The target is a DUF1330 domain-containing protein from Pseudomonadota.

Target sequence: MEKQTFMVVEATPNPENMEDLKTYGSQSYAILEKHGGVRVANYNVESVLGSGLDSGEKPALIGVFSFPSPEAIQNLLFNDPDYQKLVPFRDKGFKSIRFFVCSE

Starting nanobody binder, numbered sequentially: QVQLQESGGGLVQAGGSLRLSCAASGSISSFLLMGWYRQAPGKQRELVAHSDSNGDTEYADSVKGRFTISRDNAKNTVYLQMNSLKPEDTAVYYCNALKLSRTTFFDFYWGQGTQVTVSS

Here is the predicted structure of the unmutated complex.
Amino acid sequence: MEKQTFMVVEATPNPENMEDLKTYGSQSYAILEKHGGVRVANYNVESVLGSGLDSGEKPALIGVFSFPSPEAIQNLLFNDPDYQKLVPFRDKGFKSIRFFVCSE
Amino acid sequence: QVQLQESGGGLVQAGGSLRLSCAASGSISSFLLMGWYRQAPGKQRELVAHSDSNGDTEYADSVKGRFTISRDNAKNTVYLQMNSLKPEDTAVYYCNALKLSRTTFFDFYWGQGTQVTVSS
């Protein structure tokens, strides 16, 4: 199957922990690239529209990254010791962050 | 590089008002967040207020109802209107902005700060 794999990220920074956010952001991108991740797009989220609302939270941003496979995303997020060292900074630096494993 | 410059600080008596300005050297409509932080002597820098690109705002509990953040995209300026000032509001106030980065996740910008002193 030739489907392209994407990691779609929804996130909201925590402005109370800007130094943790900076540490995560400055170091995590190179690790993402090590696993074959390539930035496709970054978006500021202006509004959320829809019905059936459990939409009390608007993410501040959406990031889109291509990856070679869903396994590469799993290896980045869970199996890379350098990434794992950054997880405490991620957890403090964001109010929320979600990683969607997606395909075309 | 975007540069941020605060102005509007000074000495004011308790119960008074001040308006801080943060002028940006580039468009503020592209920033994910802009906000105000303050640092009193011997204390950690703390968040006061922030605003996103849509004008949605949040405030520290200690300033809710007294401070208002606003923005003027045409002038690339963010304001902090500070009413009912108290001596505990005395601090250096810093403007901050956060932008999505082309080379990391975020670019961070800080002003140099402006002193606010509230006398009793």

All structures and outcomes here are computed predictions, unverified by measurement.

Q: Would S101D with F106T hurt how this binder sticks to the target?

A: Yes, it's predicted to hurt badly. In the binder's CDR3, S101 makes a backbone hydrogen bond to target R39, and F106 nestles among target P13, L21, L61 and F94. The mutant has no reliable pose to inspect, but small, polar threonine probably suits that greasy pocket poorly. The start remains the incumbent.

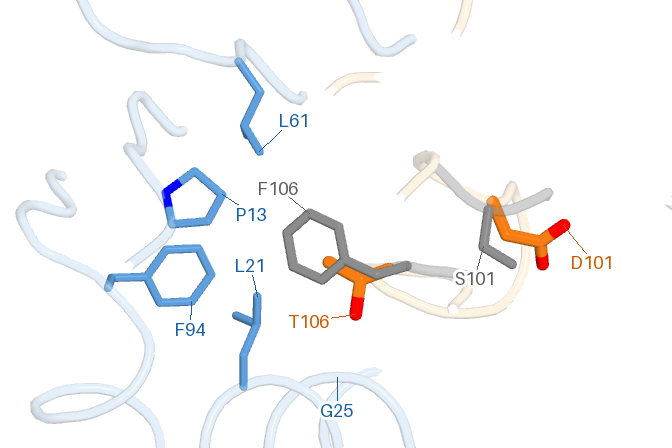
F106T and S101D with target P13, L21, L61 and F94, showing old side chains in gray, new in orange and target residues in blue. Each close-up shows one of several predicted models, with close polar atoms joined by dashes; the text counts only contacts that most of the models share.

Q: Would the N96S, S101T mutant hurt the binder's grip?

A: Yes, it should weaken binding, so the incumbent stays. CDR3 position 96 loses its faint contact with target M18, while T101 keeps the R39 bond and adds one to target N42. However, binder L98 leaves target M18 and L21, and L100 leaves N42, which may outweigh that gain.

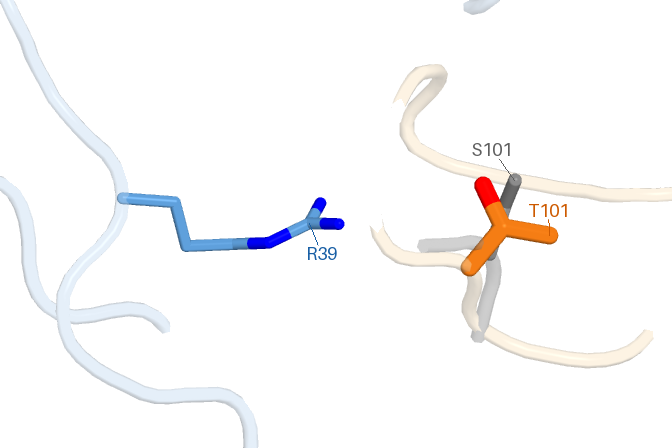
S101T beside target R39.

Q: Does the F31H, F106W mutant gain or lose affinity?

A: It loses predicted affinity and is dropped. In CDR1, F31 only grazes target N44, whereas histidine rests against it and hydrogen-bonds to target E46. But W106, binder L32 and binder L98 all lose target P13, perhaps because the larger ring crowds the pocket.

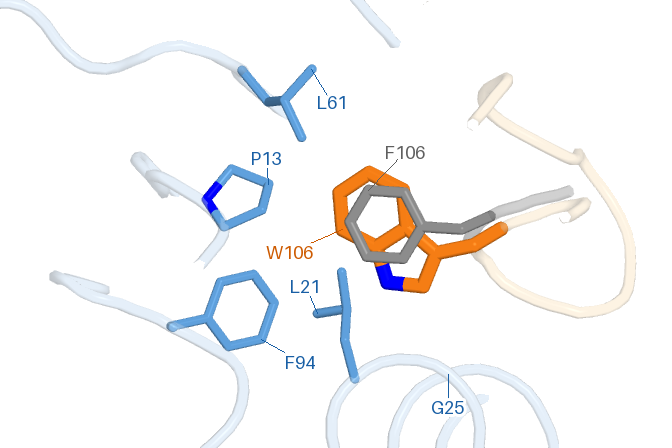
F106W among target P13, L21, L61 and F94.

Q: Would D56I with S101Y hurt binding?

A: Yes, it's predicted to hurt, and the incumbent stands. CDR2 position 56 only brushes target K58 with either side chain. Y101 gives up the backbone bond to target R39, and binder L100 loses target Y43, suggesting that this stretch of CDR3 sits less snugly.

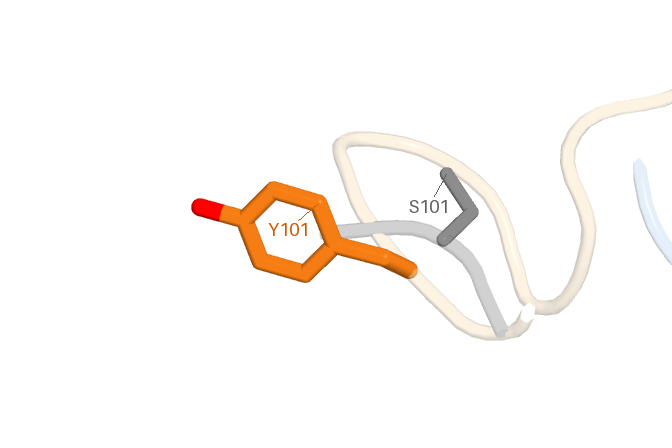
S101Y, with no target residue near enough to draw.

Q: Would the D52Y, F105W mutant loosen the binder's hold?

A: No, it should improve it, and this mutant becomes the incumbent. In CDR2, Y52 trades a salt bridge to target K58 for packing against T12 and A60 and a hydrogen bond to the P13 backbone. Binder D56 takes over the bridge. In CDR3, W105 keeps target G25 and F65, loses Y24 and Y29, reaches V9 and hydrogen-bonds to S28. Both new rings combine bulk with a hydrogen-bond donor, and either could be responsible.

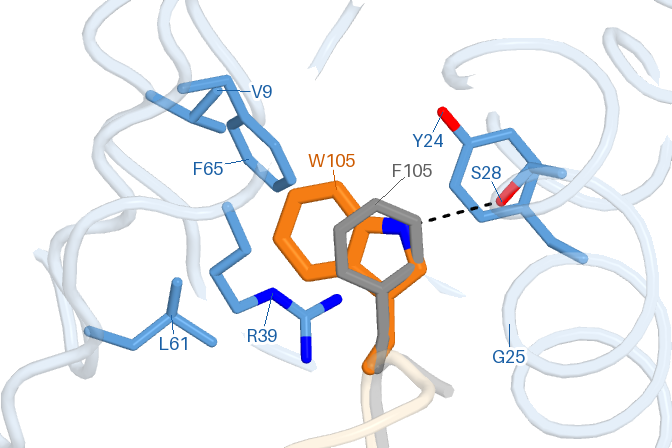
F105W with target V9, Y24, G25, S28 and F65.

Q: Does the L32I, N96Q mutant gain or lose affinity?

A: Neither; predicted affinity is about the same, and the incumbent stays. CDR1's L32 touches target P13, N44, A60 and L61, while isoleucine keeps only N44, and binder S30 loses its bond there. Q96 still just skims target M18. The contacts don't explain why these losses cost so little.

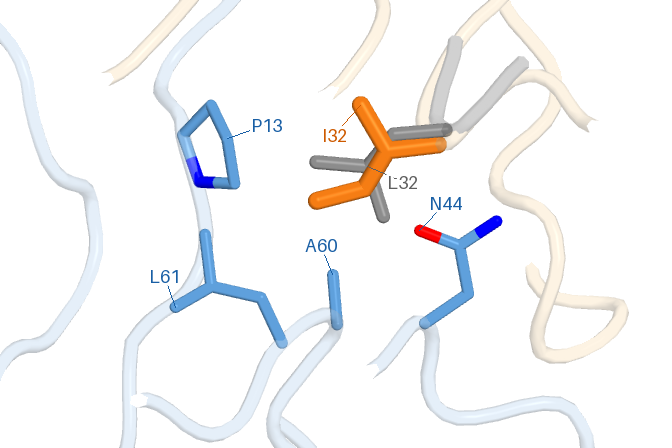
L32I near target P13, N44, A60 and L61.

Q: Would L98M with T104E hurt how the binder sticks?

A: No, likely no real effect, so neither is kept. In CDR3, M98 keeps target P13 and swaps M18 for L21. T104 hardly reaches target G25, while glutamate lies against S26 and bonds through its backbone to R39. Binder F106 loses target P13, possibly offsetting the gain.

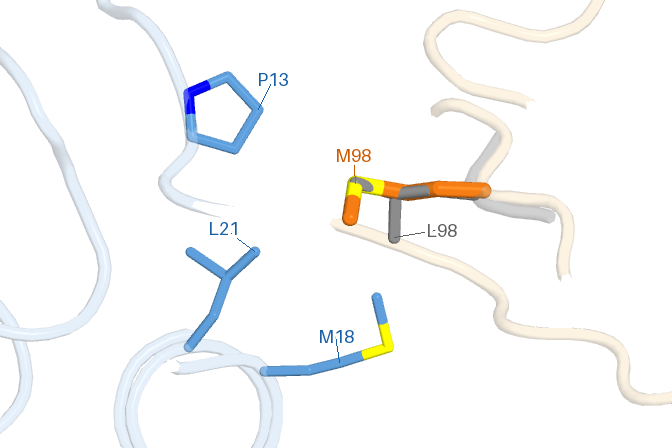
L98M with target P13, M18 and L21.

Q: Would the L33N, N54W, L100N mutant hurt the binder's grip?

A: Yes, modelled binding weakens, and the incumbent stays. CDR2's W54 extends its contact from target E46 to V45, K58 and A60. But CDR1's N33 loses target P15, and CDR3's N100 exchanges packing on target N42, Y43, N44 and L61 for a hydrogen bond to N44. Replacing the leucines with polar residues probably costs more than tryptophan adds.

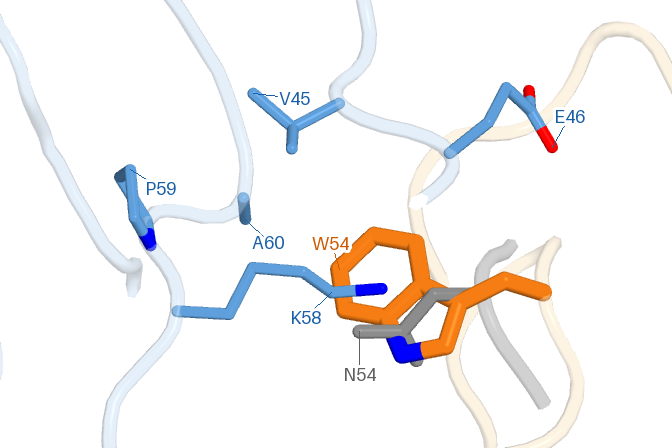
N54W with target V45, E46, K58 and A60.

Q: Does the L33V, Y52N mutant gain or lose affinity?

A: Neither; computed affinity changes little, and the edits are dropped. The shorter V33 withdraws from target P15, and N52 from T12, P13 and A60. New backbone-mediated bonds, from binder S53 to target A60 and binder N54 to target K58, may compensate.

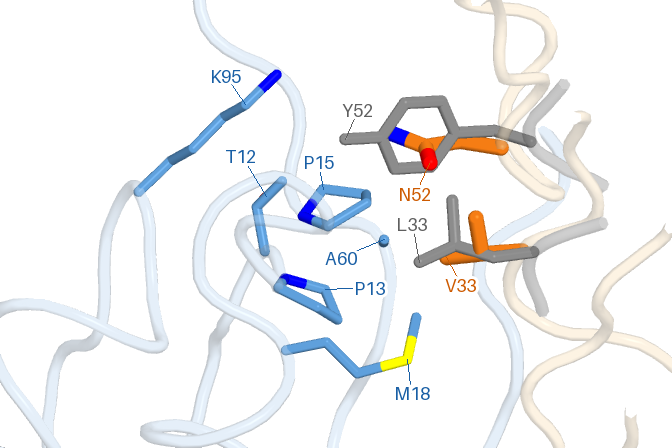
Y52N and L33V near target T12, P13, P15 and A60.

Q: Would S30R, D56P and F106Q together hurt binding?

A: Yes, a large loss is predicted, so the incumbent stands. CDR1's R30 preserves the backbone bond to target N44, but P56 cannot form the salt bridge with target K58. Polar Q106 loses target P13 and only grazes L21, L61 and F94. Both losses plausibly matter.

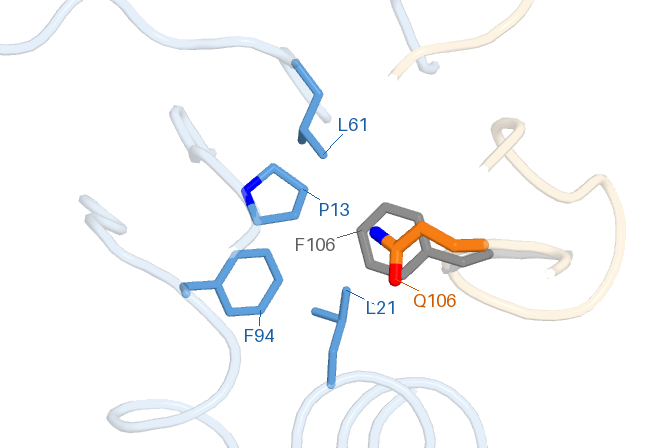
F106Q with target P13, L21, L61 and F94.

Q: Would the L98F, T104G mutant loosen the binder's hold?

A: Yes, it's expected to, and it is discarded. F98 adds target L21 to leucine's P13 and M18, and G104 gains a backbone bond to target R39. Yet binder Y52 and F106 lose their bond and packing, respectively, at target P13. The new ring may displace its neighbours, or glycine may slacken the loop.

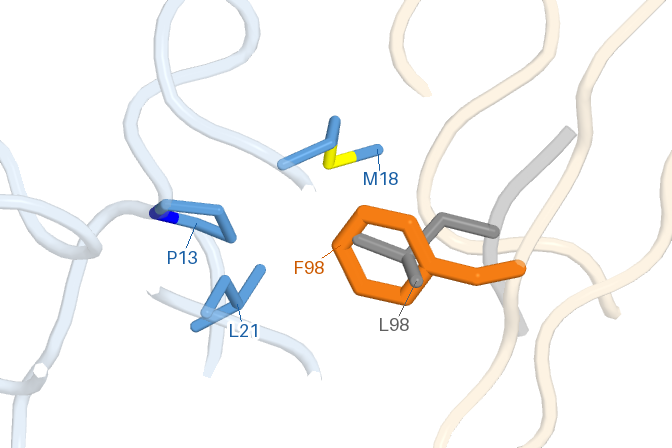
L98F against target P13, M18 and L21.

Q: Does the F31L, L33M, E58D mutant gain or lose affinity?

A: It gains predicted affinity and becomes the incumbent. L31 turns a faint contact with target N44 into a backbone hydrogen bond. Flexible M33 covers target P13 as well as P15. In CDR2, the shorter D58 keeps the salt bridge to target K95 and also meets P15. Closer packing around these prolines may help, though no edit is isolated.

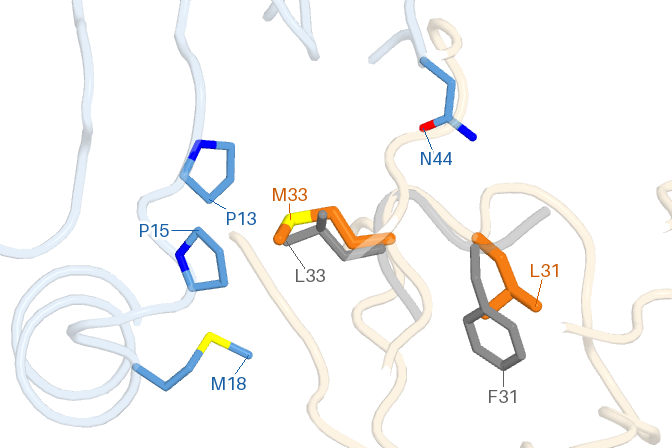
L33M and F31L with target P13, P15 and N44.

Q: Would L98V with T104E hurt how the binder sticks?

A: No, it should help, actually, and both edits join the incumbent. V98 retains target M18, by now leucine's only partner. E104 keeps the contact T104 now has with target S26 and adds a backbone bond to R39, a bond binder S101 also regains. T104E brought no net gain alongside L98M, so its effect may depend on the smaller valine or the intervening edits.

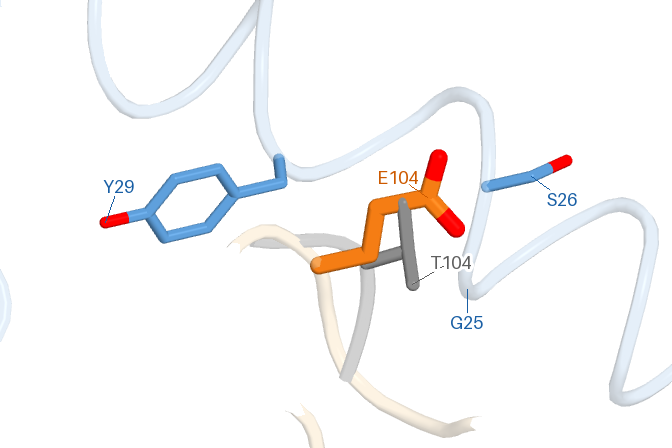
T104E beside target G25, S26 and Y29.

Q: Would the H50D, Y52D mutant hurt the binder's grip?

A: Yes, it should weaken binding, and the incumbent stays. CDR2 position 50 still touches target P15, but D52 loses T12 and the P13 bond and scarcely reaches A60. Binder L31, L32 and M33 lose contacts too. Since asparagine at 52 was tolerated, added negative charge beside this largely nonpolar patch is a likelier cause than losing the ring alone.

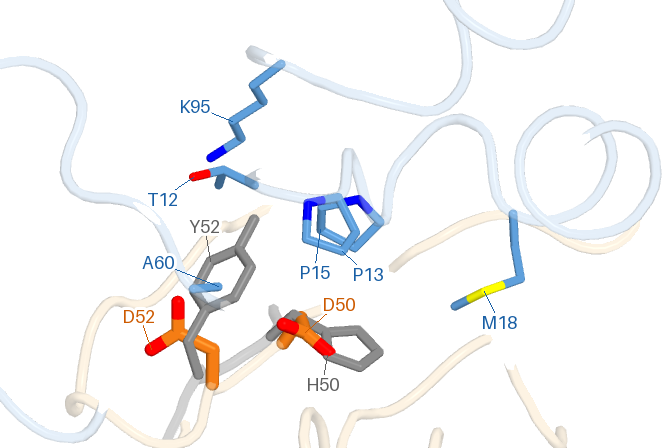
Y52D and H50D near target T12, P13, P15 and A60.

Q: Does the S53I, N54D mutant gain or lose affinity?

A: Neither; predicted affinity roughly holds, and the incumbent stays. CDR2's I53 trades a hydrogen bond to target V45 for packing on N44 and E46. D54 replaces hydrogen bonds to target V45, K58 and P59 with a K58 salt bridge. Binder S30 and L31 lose their bonds to target N44. The exchanges apparently balance.

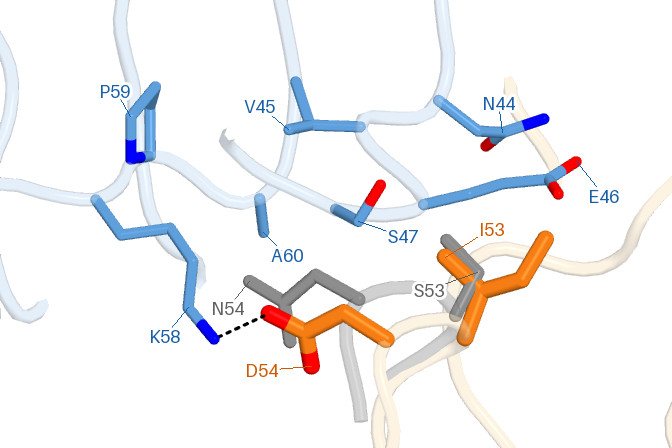
N54D and S53I with target N44, V45, E46, K58 and P59.

Q: Would N96D with F108T hurt binding?

A: Yes, it's predicted to hurt severely, and both are dropped. D96, like asparagine, hardly meets target M18. CDR3's F108 lies across target M18, L21 and K22, whereas threonine only brushes M18. Losing that aromatic cover is the likely cause, though the new charge may contribute.

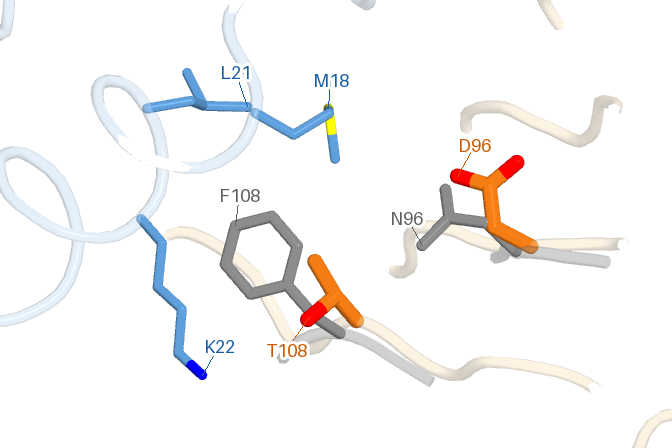
F108T and N96D near target M18, L21 and K22.

The best design carries F31L, L33M, D52Y, E58D, L98V, T104E and F105W, and is predicted to bind far better than the start, with a confidently modelled interface.

Final sequence: QVQLQESGGGLVQAGGSLRLSCAASGSISSLLMMGWYRQAPGKQRELVAHSYSNGDTDYADSVKGRFTISRDNAKNTVYLQMNSLKPEDTAVYYCNAVKLSRTEWFDFYWGQGTQVTVSS

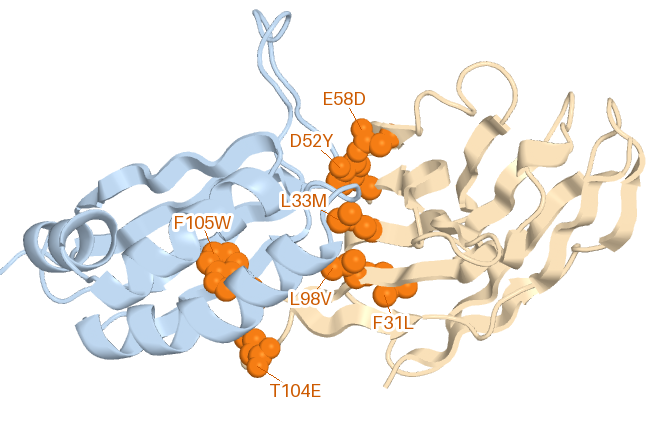
The final complex, with the target pale blue, the binder pale orange and side chains changed from the start as orange spheres.

The predictions favor a hydrophobic CDR3: F106 in the target's P13, L21, L61 and F94 pocket, F108 over its M18–K22 helix, W105 by V9 and S28, L100 along N42–N44, and a modest aliphatic residue at 98. They also favor binder M33 and Y52 around the target's P13 and P15, and acids at binder 56 and 58 facing target K58 and K95. Backbone bonds link binder 30 and 31 to target N44, and binder 101, 102 and 104 to target R39.

Judging from combined edits, the predictions argue against polar replacements at binder 100, 106 and 108, extra bulk at 106, paired acids at 50 and 52, and replacing S101. New contacts tend not to pay when neighbouring residues lose theirs.